# Nanobody variants against an Alteromonas DUF3630 protein

A loop tryptophan, with a leucine beside it, marked the modelled binding site on the DUF3630 domain-containing protein from Alteromonas. All structures and outcomes here were computed, and none was measured in a laboratory.

Target sequence: MPPHAANLTHAIQLTEHGVTLALPLPQTPLKTQQWVAQFGARFALNLGEPDWGADRYQIALSNEVVSCLLCIEWLCEAIWLEPLGASQSPQQLHRYLIDRLKTENA

Starting nanobody (VHH) sequence: QLQLVESGGGLVQAGGSMRLSCAASGFIGDYTVGWHRQAPGKQRELVAKIGGSSTDYDDSVKGRFTISRDNTKNTVYLQMNSLKVEDTAVYYCAAFQFSEDEFRFYWGQGTQVTVSS

This is the structural model for those sequences.
């Protein structure tokens, strides 16, 4: 995640199945790891084990409030989050991220 | 650097068929390869991808389009059947591979497909 993304509220978009991030994709494996670490730190989410697929990266992110799967797929040019767990919804995930932006000074 | 060249586009009537080819300048068998399209005024979208023996399709083309690969020719194909006017677009192929240190990501120049009613 860019360290100076000033308009993150506009980049974080609720969808039917999760939350889409309208942000530039990281362009190297090292930048991907850095991007994900910065995202986790910004939103107070613990990083699970990364899963590198053919053109897709996934990692579980969680804390005591939310649980989600962060996905990056380069051929689709997309970054998104999917809620994980029966009690998690796209709306709850989106609200968590937006509320965290309002209480955190970057 | 891997170069990708699309061919096979052109004008076709609705209901018709067309086969696109994506020829690579080197070995492509270790890449995940996608066919993308960009219609006028729209964002580019992934239509189909192939990696190893796995294929995946956008819902709008399932059952009509087929992606395949011939590693002996370093070529990936998109067979397009039952074409619709909304399939009109520039079609691009892209190849993606990652290693520990870098992404290798290459795009072709595109080939125009025009479906007339």
């Amino acid at each position: 995640m860019p360290p100076h993304a000033a308009n993150l509220t506009h980049a974080i978009q609720l969808t039917e199945h999760g939350v889409t991030l309208a942000l530039p994709l990281p362009q190297t494996p090292l930048k991907t790891q850095q991007w994900v670490a910065q995202f986790g730190a910004r939103f107070a989410l613990n990083l699970g084990e990364p899963d590198w697929g053919a053109d897709r990266y996934q990692i579980a992110l969680s804390n005591e409030v939310v649980s989600c799967l962060l996905c990056i797929e380069w051929l689709c040019e997309a970054i998104w989050l999917e809620p994980l767990g029966a009690s998690q919804s796209p709306q709850q995930l989106h609200r968590y991220l937006i509320d965290r932006l309002k209480t955190e000074n970057a | 650097q891997l170069q990708l060249v699309e061919s096979g586009g052109g004008l076709v009537q609705a209901g018709g068929s067309m086969r696109l080819s994506c020829a690579a300048s080197g070995f492509i068998g270790d890449y995940t390869v996608g066919w993308h399209r960009q219609a006028p005024g729209k964002q580019r979208e992934l239509v189909a991808k192939i990696g190893g023996s796995s294929t995946d399709y956008d819902d709008s083309v399932k059952g009509r389009f087929t992606i395949s690969r011939d590693n002996t020719k370093n070529t990936v194909y998109l067979q397009m059947n039952s074409l619709k006017v909304e399939d009109t677009a520039v079609y691009y192929c892209a190849a993606f591979q990652f290693s520990e240190d870098e992404f290798r990501f290459y795009w072709g120049q595109g080939t125009q497909v025009t479906v007339s009613s």

Residues were numbered sequentially along each chain, without an antibody numbering scheme. At the start, the binder's CDR3 laid Phe96, Phe103 and Phe105 against that tryptophan, Trp74, and Phe98 against target Trp52, Gly53 and Ala54. Binder Lys49 formed salt bridges with target Asp55 and Glu73. Each mutant was built on the best design so far, called the baseline, and compared with it.

## 1. Glutamine 97 to leucine

Changing glutamine 97 to leucine in CDR3 was predicted to be affinity-reducing. Neither side chain made steady contact with the target, so the contacts did not explain the cost of exchanging a polar amide for a hydrocarbon. The starting design remained the baseline.

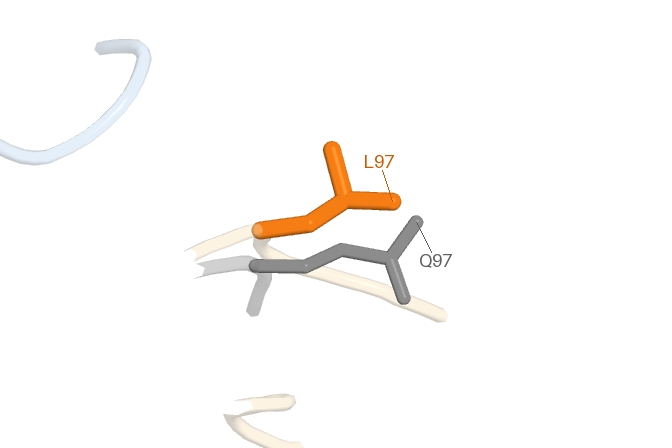
Glutamine 97 to leucine, with the old side chain gray, the new one orange and no target residue (blue in other close-ups) near enough to draw. These views use one predicted model apiece and draw its polar contacts as dashes; the discussion ignores those that don't recur across predictions.

## 2. Glycine 51 to tyrosine

The computed effect on affinity of glycine 51 to tyrosine was beneficial. This CDR2 glycine had no lasting contact with the target, whereas the tyrosine rested against target Ala54. The ring probably covered nonpolar surface that a residue without a side chain could not reach. This mutant became the baseline.

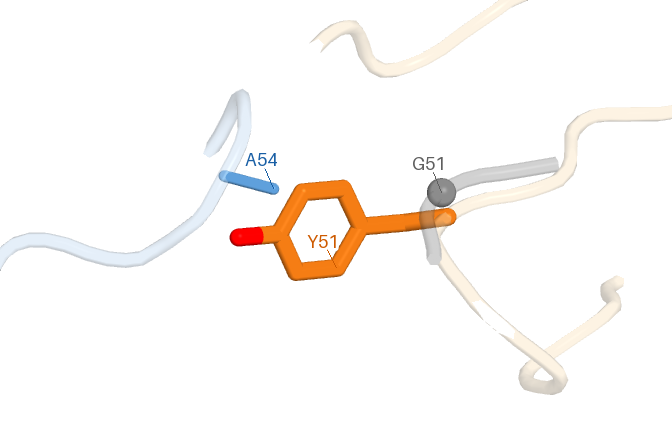
Glycine 51 to tyrosine, beside target Ala54.

## 3. Phenylalanine 96 to leucine, phenylalanine 98 to aspartate, serine 99 to threonine

With these three CDR3 replacements present, the binder's hold was expected to loosen greatly. In the baseline, Phe96 lay against target Asp55, Trp74 and Leu75, Phe98 now only grazed Ala54, and Ser99 had no steady partner. The mutant could not be placed reliably on the target and was dropped. Losing a ring at 96 or adding negative charge near target Asp55 may have hurt, but the replacements were not tested separately.

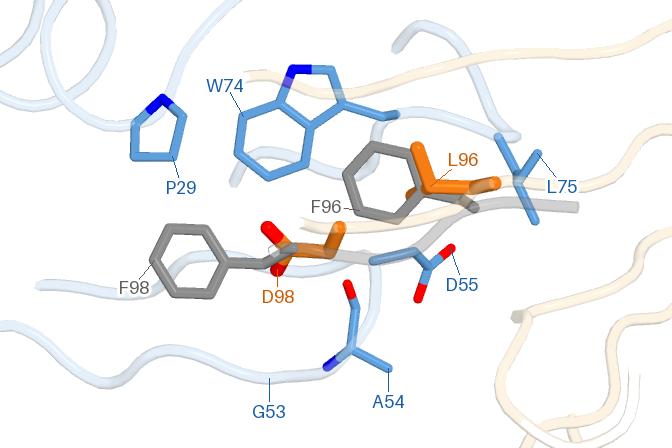
Phenylalanine 96 to leucine and phenylalanine 98 to aspartate, with target Ala54, Asp55, Trp74 and Leu75.

## 4. Threonine 32 to tyrosine

After the change of threonine 32 to tyrosine in CDR1, the binder showed a large loss in predicted affinity. The threonine had fitted against target Asp55 and Leu75, while the mutant yielded no dependable bound arrangement. A phenol ring was probably too bulky for that space. The baseline kept Thr32.

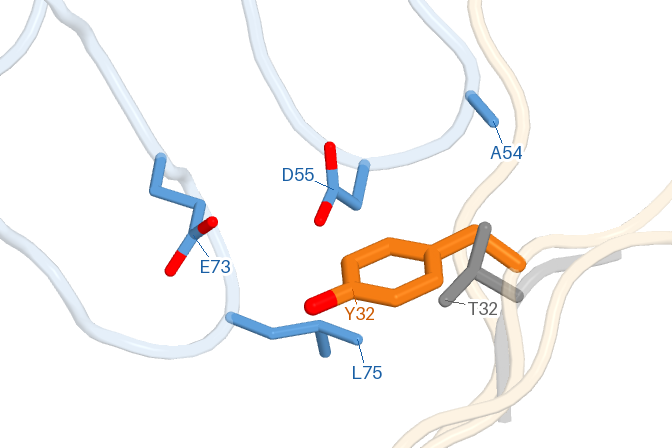
Binder threonine 32 to tyrosine, with target Ala54, Asp55, Glu73 and Leu75.

## 5. Phenylalanine 103 to leucine

Phenylalanine 103 to leucine was modelled as strongly affinity-reducing. The CDR3 ring had spanned target Gln27, Thr28, Pro29, Trp52 and Trp74, and without it the binder's placement became uncertain. Leucine, although hydrophobic, presumably lacked the broad, flat face needed to cover a proline and two tryptophans. Phe103 stayed.

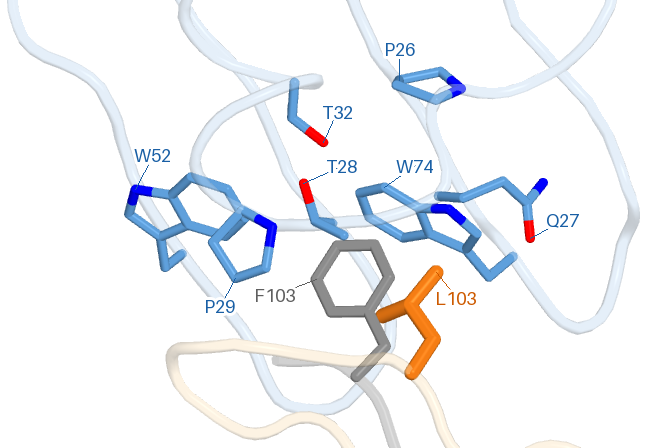
Phenylalanine 103 to leucine, among target Gln27, Thr28, Pro29, Trp52 and Trp74.

## 6. Phenylalanine 96 to tyrosine

The expected effect on affinity of phenylalanine 96 to tyrosine was severely detrimental. Phe96 had nestled against target Asp55, Trp74 and Leu75, but no convincing complex emerged for the mutant. The only addition was a hydroxyl, which may have lacked room or been buried without a suitable partner. The baseline was unchanged.

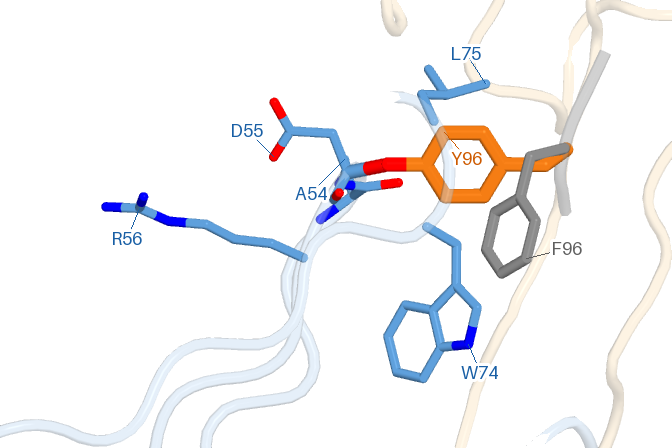
Phenylalanine 96 to tyrosine, with target Asp55, Trp74 and Leu75.

## 7. Tyrosine 51 to glycine, phenylalanine 98 to serine, glutamate 102 to glycine

With all three replacements in place, the binder's grip was predicted to loosen. Gly51 gave up the tyrosine's packing against target Ala54. In CDR3, Ser98 brushed target Pro29 and Ala54, much as Phe98 had brushed Ala54, and position 102 still only skimmed Pro29. The lost tyrosine was a plausible cause given mutant 2, though the other replacements could have contributed. None was retained from this mutant.

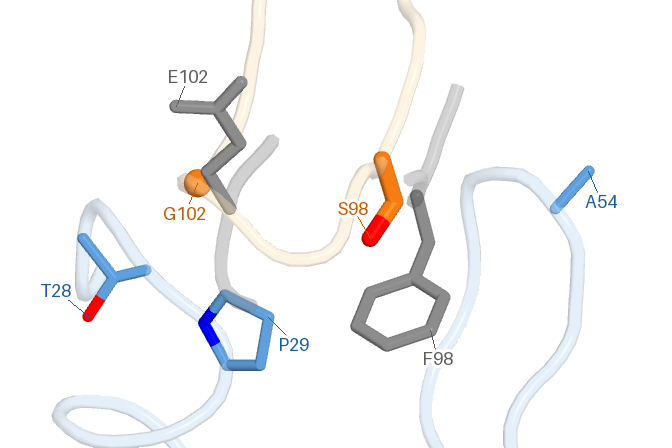
Phenylalanine 98 to serine and glutamate 102 to glycine, near target Thr28, Pro29 and Ala54.

## 8. Phenylalanine 96 to isoleucine, phenylalanine 98 to methionine, phenylalanine 103 to histidine

After these three CDR3 replacements, computed affinity fell far below the baseline's. Ile96 kept the old ring's partners. Met98 went beyond Phe98's light touch, packing against target Pro29, Trp52 and Trp74 and forming a backbone-to-backbone hydrogen bond with Ala54. His103 still met target Gln27 and Pro29 and hydrogen-bonded to the Gln27 backbone, but lost Thr28, Trp52 and Trp74.

Elsewhere, binder His36 gained packing against target Leu75, and binder Glu100 against Trp52. The additions apparently could not make up for the phenyl rings at 96 and 103, although no single replacement was isolated. The mutant was set aside.

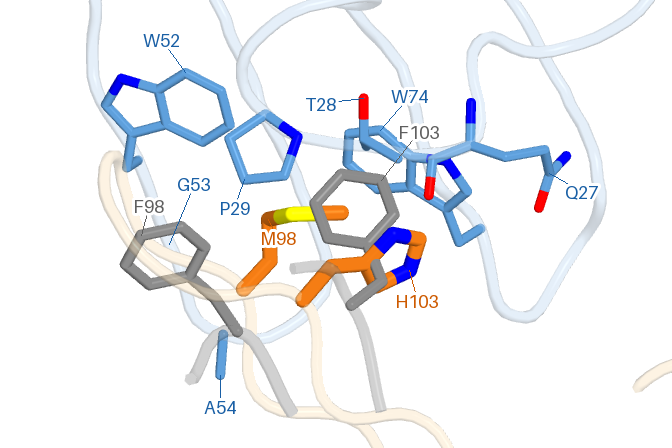
Phenylalanine 103 to histidine and phenylalanine 98 to methionine, with target Gln27, Pro29, Trp52, Ala54 and Trp74.

## 9. Alanine 94 to methionine

The prediction classed alanine 94 to methionine as affinity-reducing. At the base of CDR3, the alanine had scarcely reached target Leu75. Methionine packed against that leucine, but binder Phe105 lost its own contact there, suggesting that the longer side chain crowded its neighbor. The baseline kept Ala94.

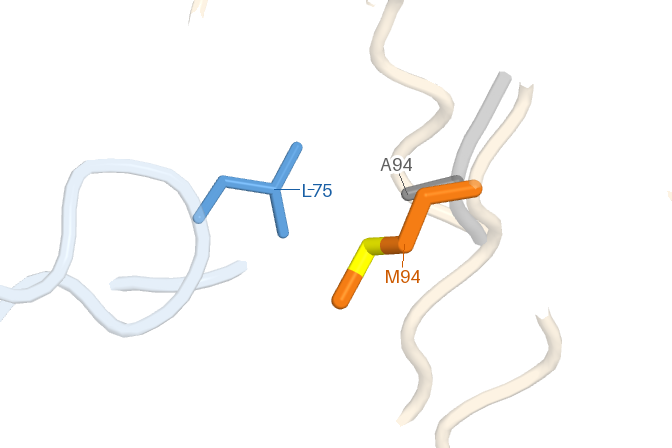
Alanine 94 to methionine, beside target Leu75.

## 10. Aspartate 56 to asparagine, glutamine 97 to leucine, phenylalanine 98 to serine

The joint effect of these replacements on modelled affinity was beneficial. Binder positions 56, in CDR2, and 97 had no steady target contact before or after. Ser98 lightly touched target Pro29, Trp52 and Ala54, where Phe98 had grazed only Ala54.

Removing a negative charge or an underused ring may have helped, but the contacts offered no clear explanation. Leu97 had fared worse alone, and Ser98 had appeared in an unfavorable combination, so the result belonged to the set. All three entered the baseline.

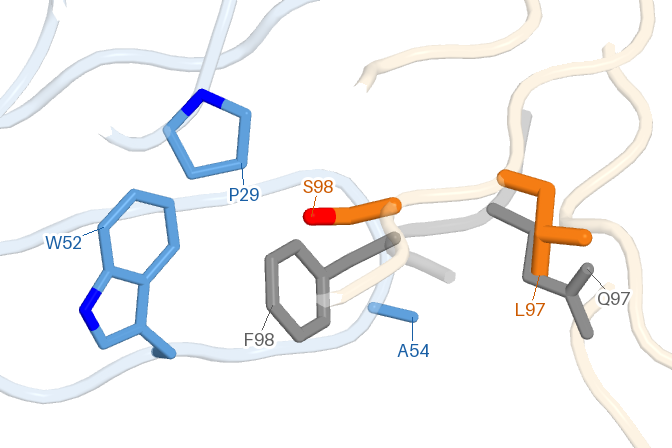
Phenylalanine 98 to serine and glutamine 97 to leucine, with target Pro29, Trp52 and Ala54.

## 11. Phenylalanine 105 to tryptophan

With phenylalanine 105 changed to tryptophan, the binder's hold was expected to weaken sharply. Both CDR3 rings lay against target Trp74 and Leu75, and the mutant even added hydrogen bonds from binder Thr32 to target Asp55 and from binder Ser98 to the Ala54 backbone. The contacts did not account for the loss, though the larger indole may have strained the fit. Phe105 was kept.

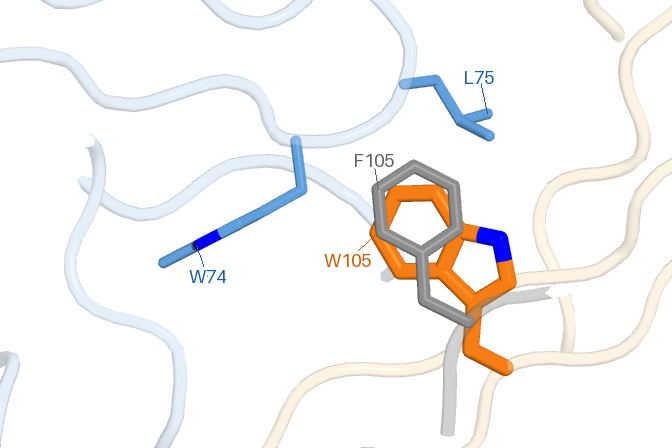
Phenylalanine 105 to tryptophan, with target Trp74 and Leu75.

## 12. Tyrosine 51 to phenylalanine

After the change of tyrosine 51 to phenylalanine, predicted affinity was about level with the baseline's. Either ring rested against target Ala54, and binder Trp107 picked up a contact with target Glu77. The hydroxyl therefore seemed dispensable at this CDR2 position. The baseline retained tyrosine.

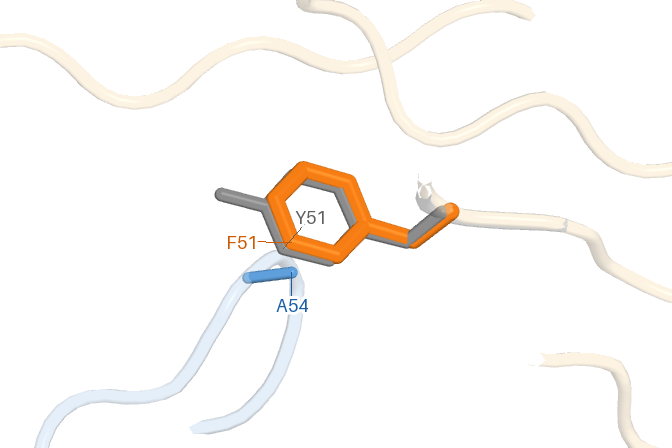
Tyrosine 51 to phenylalanine, beside target Ala54.

## 13. Phenylalanine 96 to histidine

Phenylalanine 96 to histidine was computed to be strongly affinity-reducing. Histidine kept the contacts with target Asp55, Trp74 and Leu75 and added a hydrogen bond to Asp55. Around it, binder Leu46 and Lys49 lost their packing against target Leu75, and binder Phe103 lost Trp52. Binder His36 gained packing against Leu75, while Ser98 gained Trp52 and a backbone hydrogen bond with Ala54.

A smaller, polar ring probably suited this largely hydrophobic spot poorly, despite the new hydrogen bonds. The baseline stood.

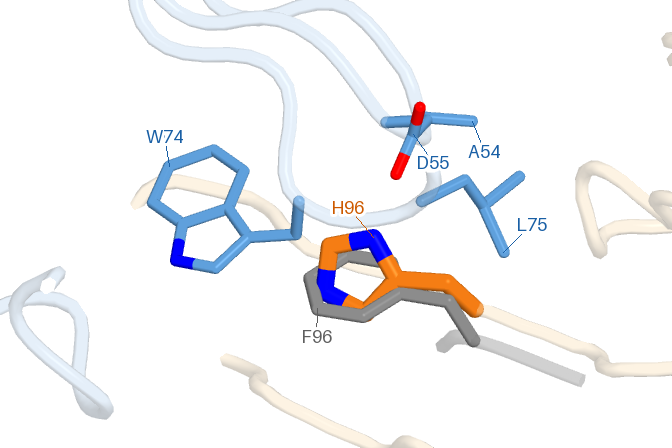
Phenylalanine 96 to histidine, with target Ala54, Asp55, Trp74 and Leu75.

## 14. Aspartate 101 to arginine

The predicted effect on affinity of aspartate 101 to arginine was highly detrimental. The CDR3 aspartate had only skimmed target Thr28 and Pro29, and arginine skimmed Pro29 alone. Binder Lys49 lost its packing against target Leu75, as did Phe105 against Trp74. Meanwhile binder Thr32 gained a hydrogen bond to target Asp55, Leu97 met Ala54, and Ser98 settled against Trp52.

These scattered changes suggested that the longer, oppositely charged side chain altered the loop's shape or seating. Asp101 stayed.

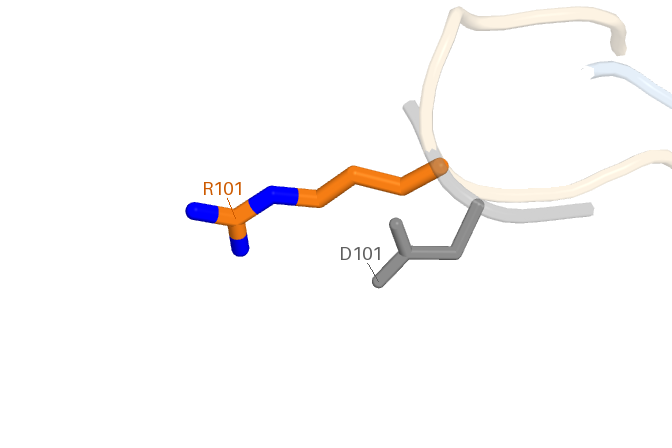
Aspartate 101 to arginine, with the old binder laid onto the new pose and no target residue near enough to draw.

## 15. Glutamate 102 to tyrosine

With glutamate 102 changed to tyrosine, the binder's hold was expected to stay about the same. Both side chains made only glancing contact with target Pro29, so this CDR3 position probably lay too far toward the rim for a ring to help. The replacement was not carried forward.

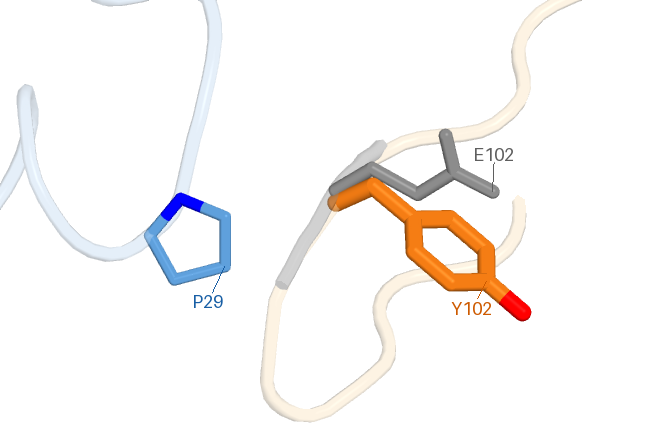
Glutamate 102 to tyrosine, near target Pro29.

## 16. Serine 98 to valine

After the change of serine 98 to valine, the binder showed a predicted gain in affinity over the baseline. Serine had only brushed target Pro29, Trp52 and Ala54. Valine packed against target Trp52, Asp55, Arg56 and Trp74, and its backbone hydrogen-bonded to that of Ala54. A compact, branched hydrocarbon probably filled the space beside the tryptophans better than serine had.

Binder Thr32 gained hydrogen bonds to the side chain and backbone of target Asp55, and binder His36 gained packing against Leu75. In exchange, binder Lys49 lost its salt bridge to Asp55, Phe96 lost contact with that aspartate, and Phe105 lost Leu75. Val98 was kept.

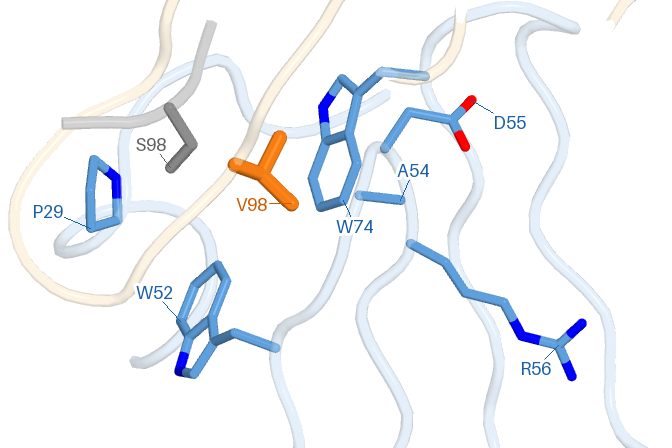
Serine 98 to valine, with target Trp52, Ala54, Asp55, Arg56 and Trp74.

## The resulting design

Mutant 16 was the best design overall, with a confidently modelled interface and predicted affinity far above the start's. It differed from the starting nanobody by Tyr51, Asn56, Leu97 and Val98.

Final sequence: QLQLVESGGGLVQAGGSMRLSCAASGFIGDYTVGWHRQAPGKQRELVAKIYGSSTNYDDSVKGRFTISRDNTKNTVYLQMNSLKVEDTAVYYCAAFLVSEDEFRFYWGQGTQVTVSS

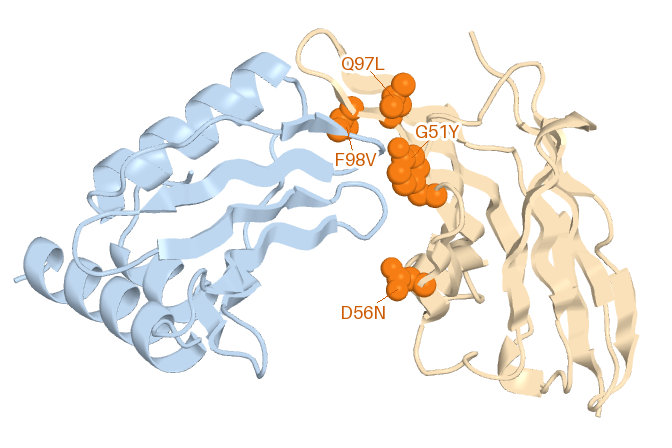
The whole final complex, with the target pale blue, the binder pale orange and the side chains that differ from the start as orange spheres.

## What the predictions favored

The predictions favored hydrophobic cover over target Trp52, Trp74 and Leu75, supplied chiefly by binder phenylalanines at 96, 103 and 105. They also favored a compact nonpolar residue, valine, at binder position 98, and either tyrosine or phenylalanine at 51 to meet target Ala54.

Around that core, the binder's small Thr32 hydrogen-bonded to target Asp55. Three unvaried binder residues completed the surround: Lys49 paired with target Glu73, framework His36 hydrogen-bonded to the Leu75 backbone, and framework Leu46 lay against Leu75 and Cys76. Binder Leu97 and Glu100 ended up against target Ala54 and Trp52, respectively, though Leu97, like Asn56, was favored only in combination. Position 102 accepted either glutamate or tyrosine.

The changes to avoid in the binder were extra bulk at 32, 94 or 105, a more polar ring at 96, loss of the phenyl ring at 103, and arginine in place of Asp101. Added hydrogen bonds did not restore predicted affinity in mutants that had replaced a core phenylalanine.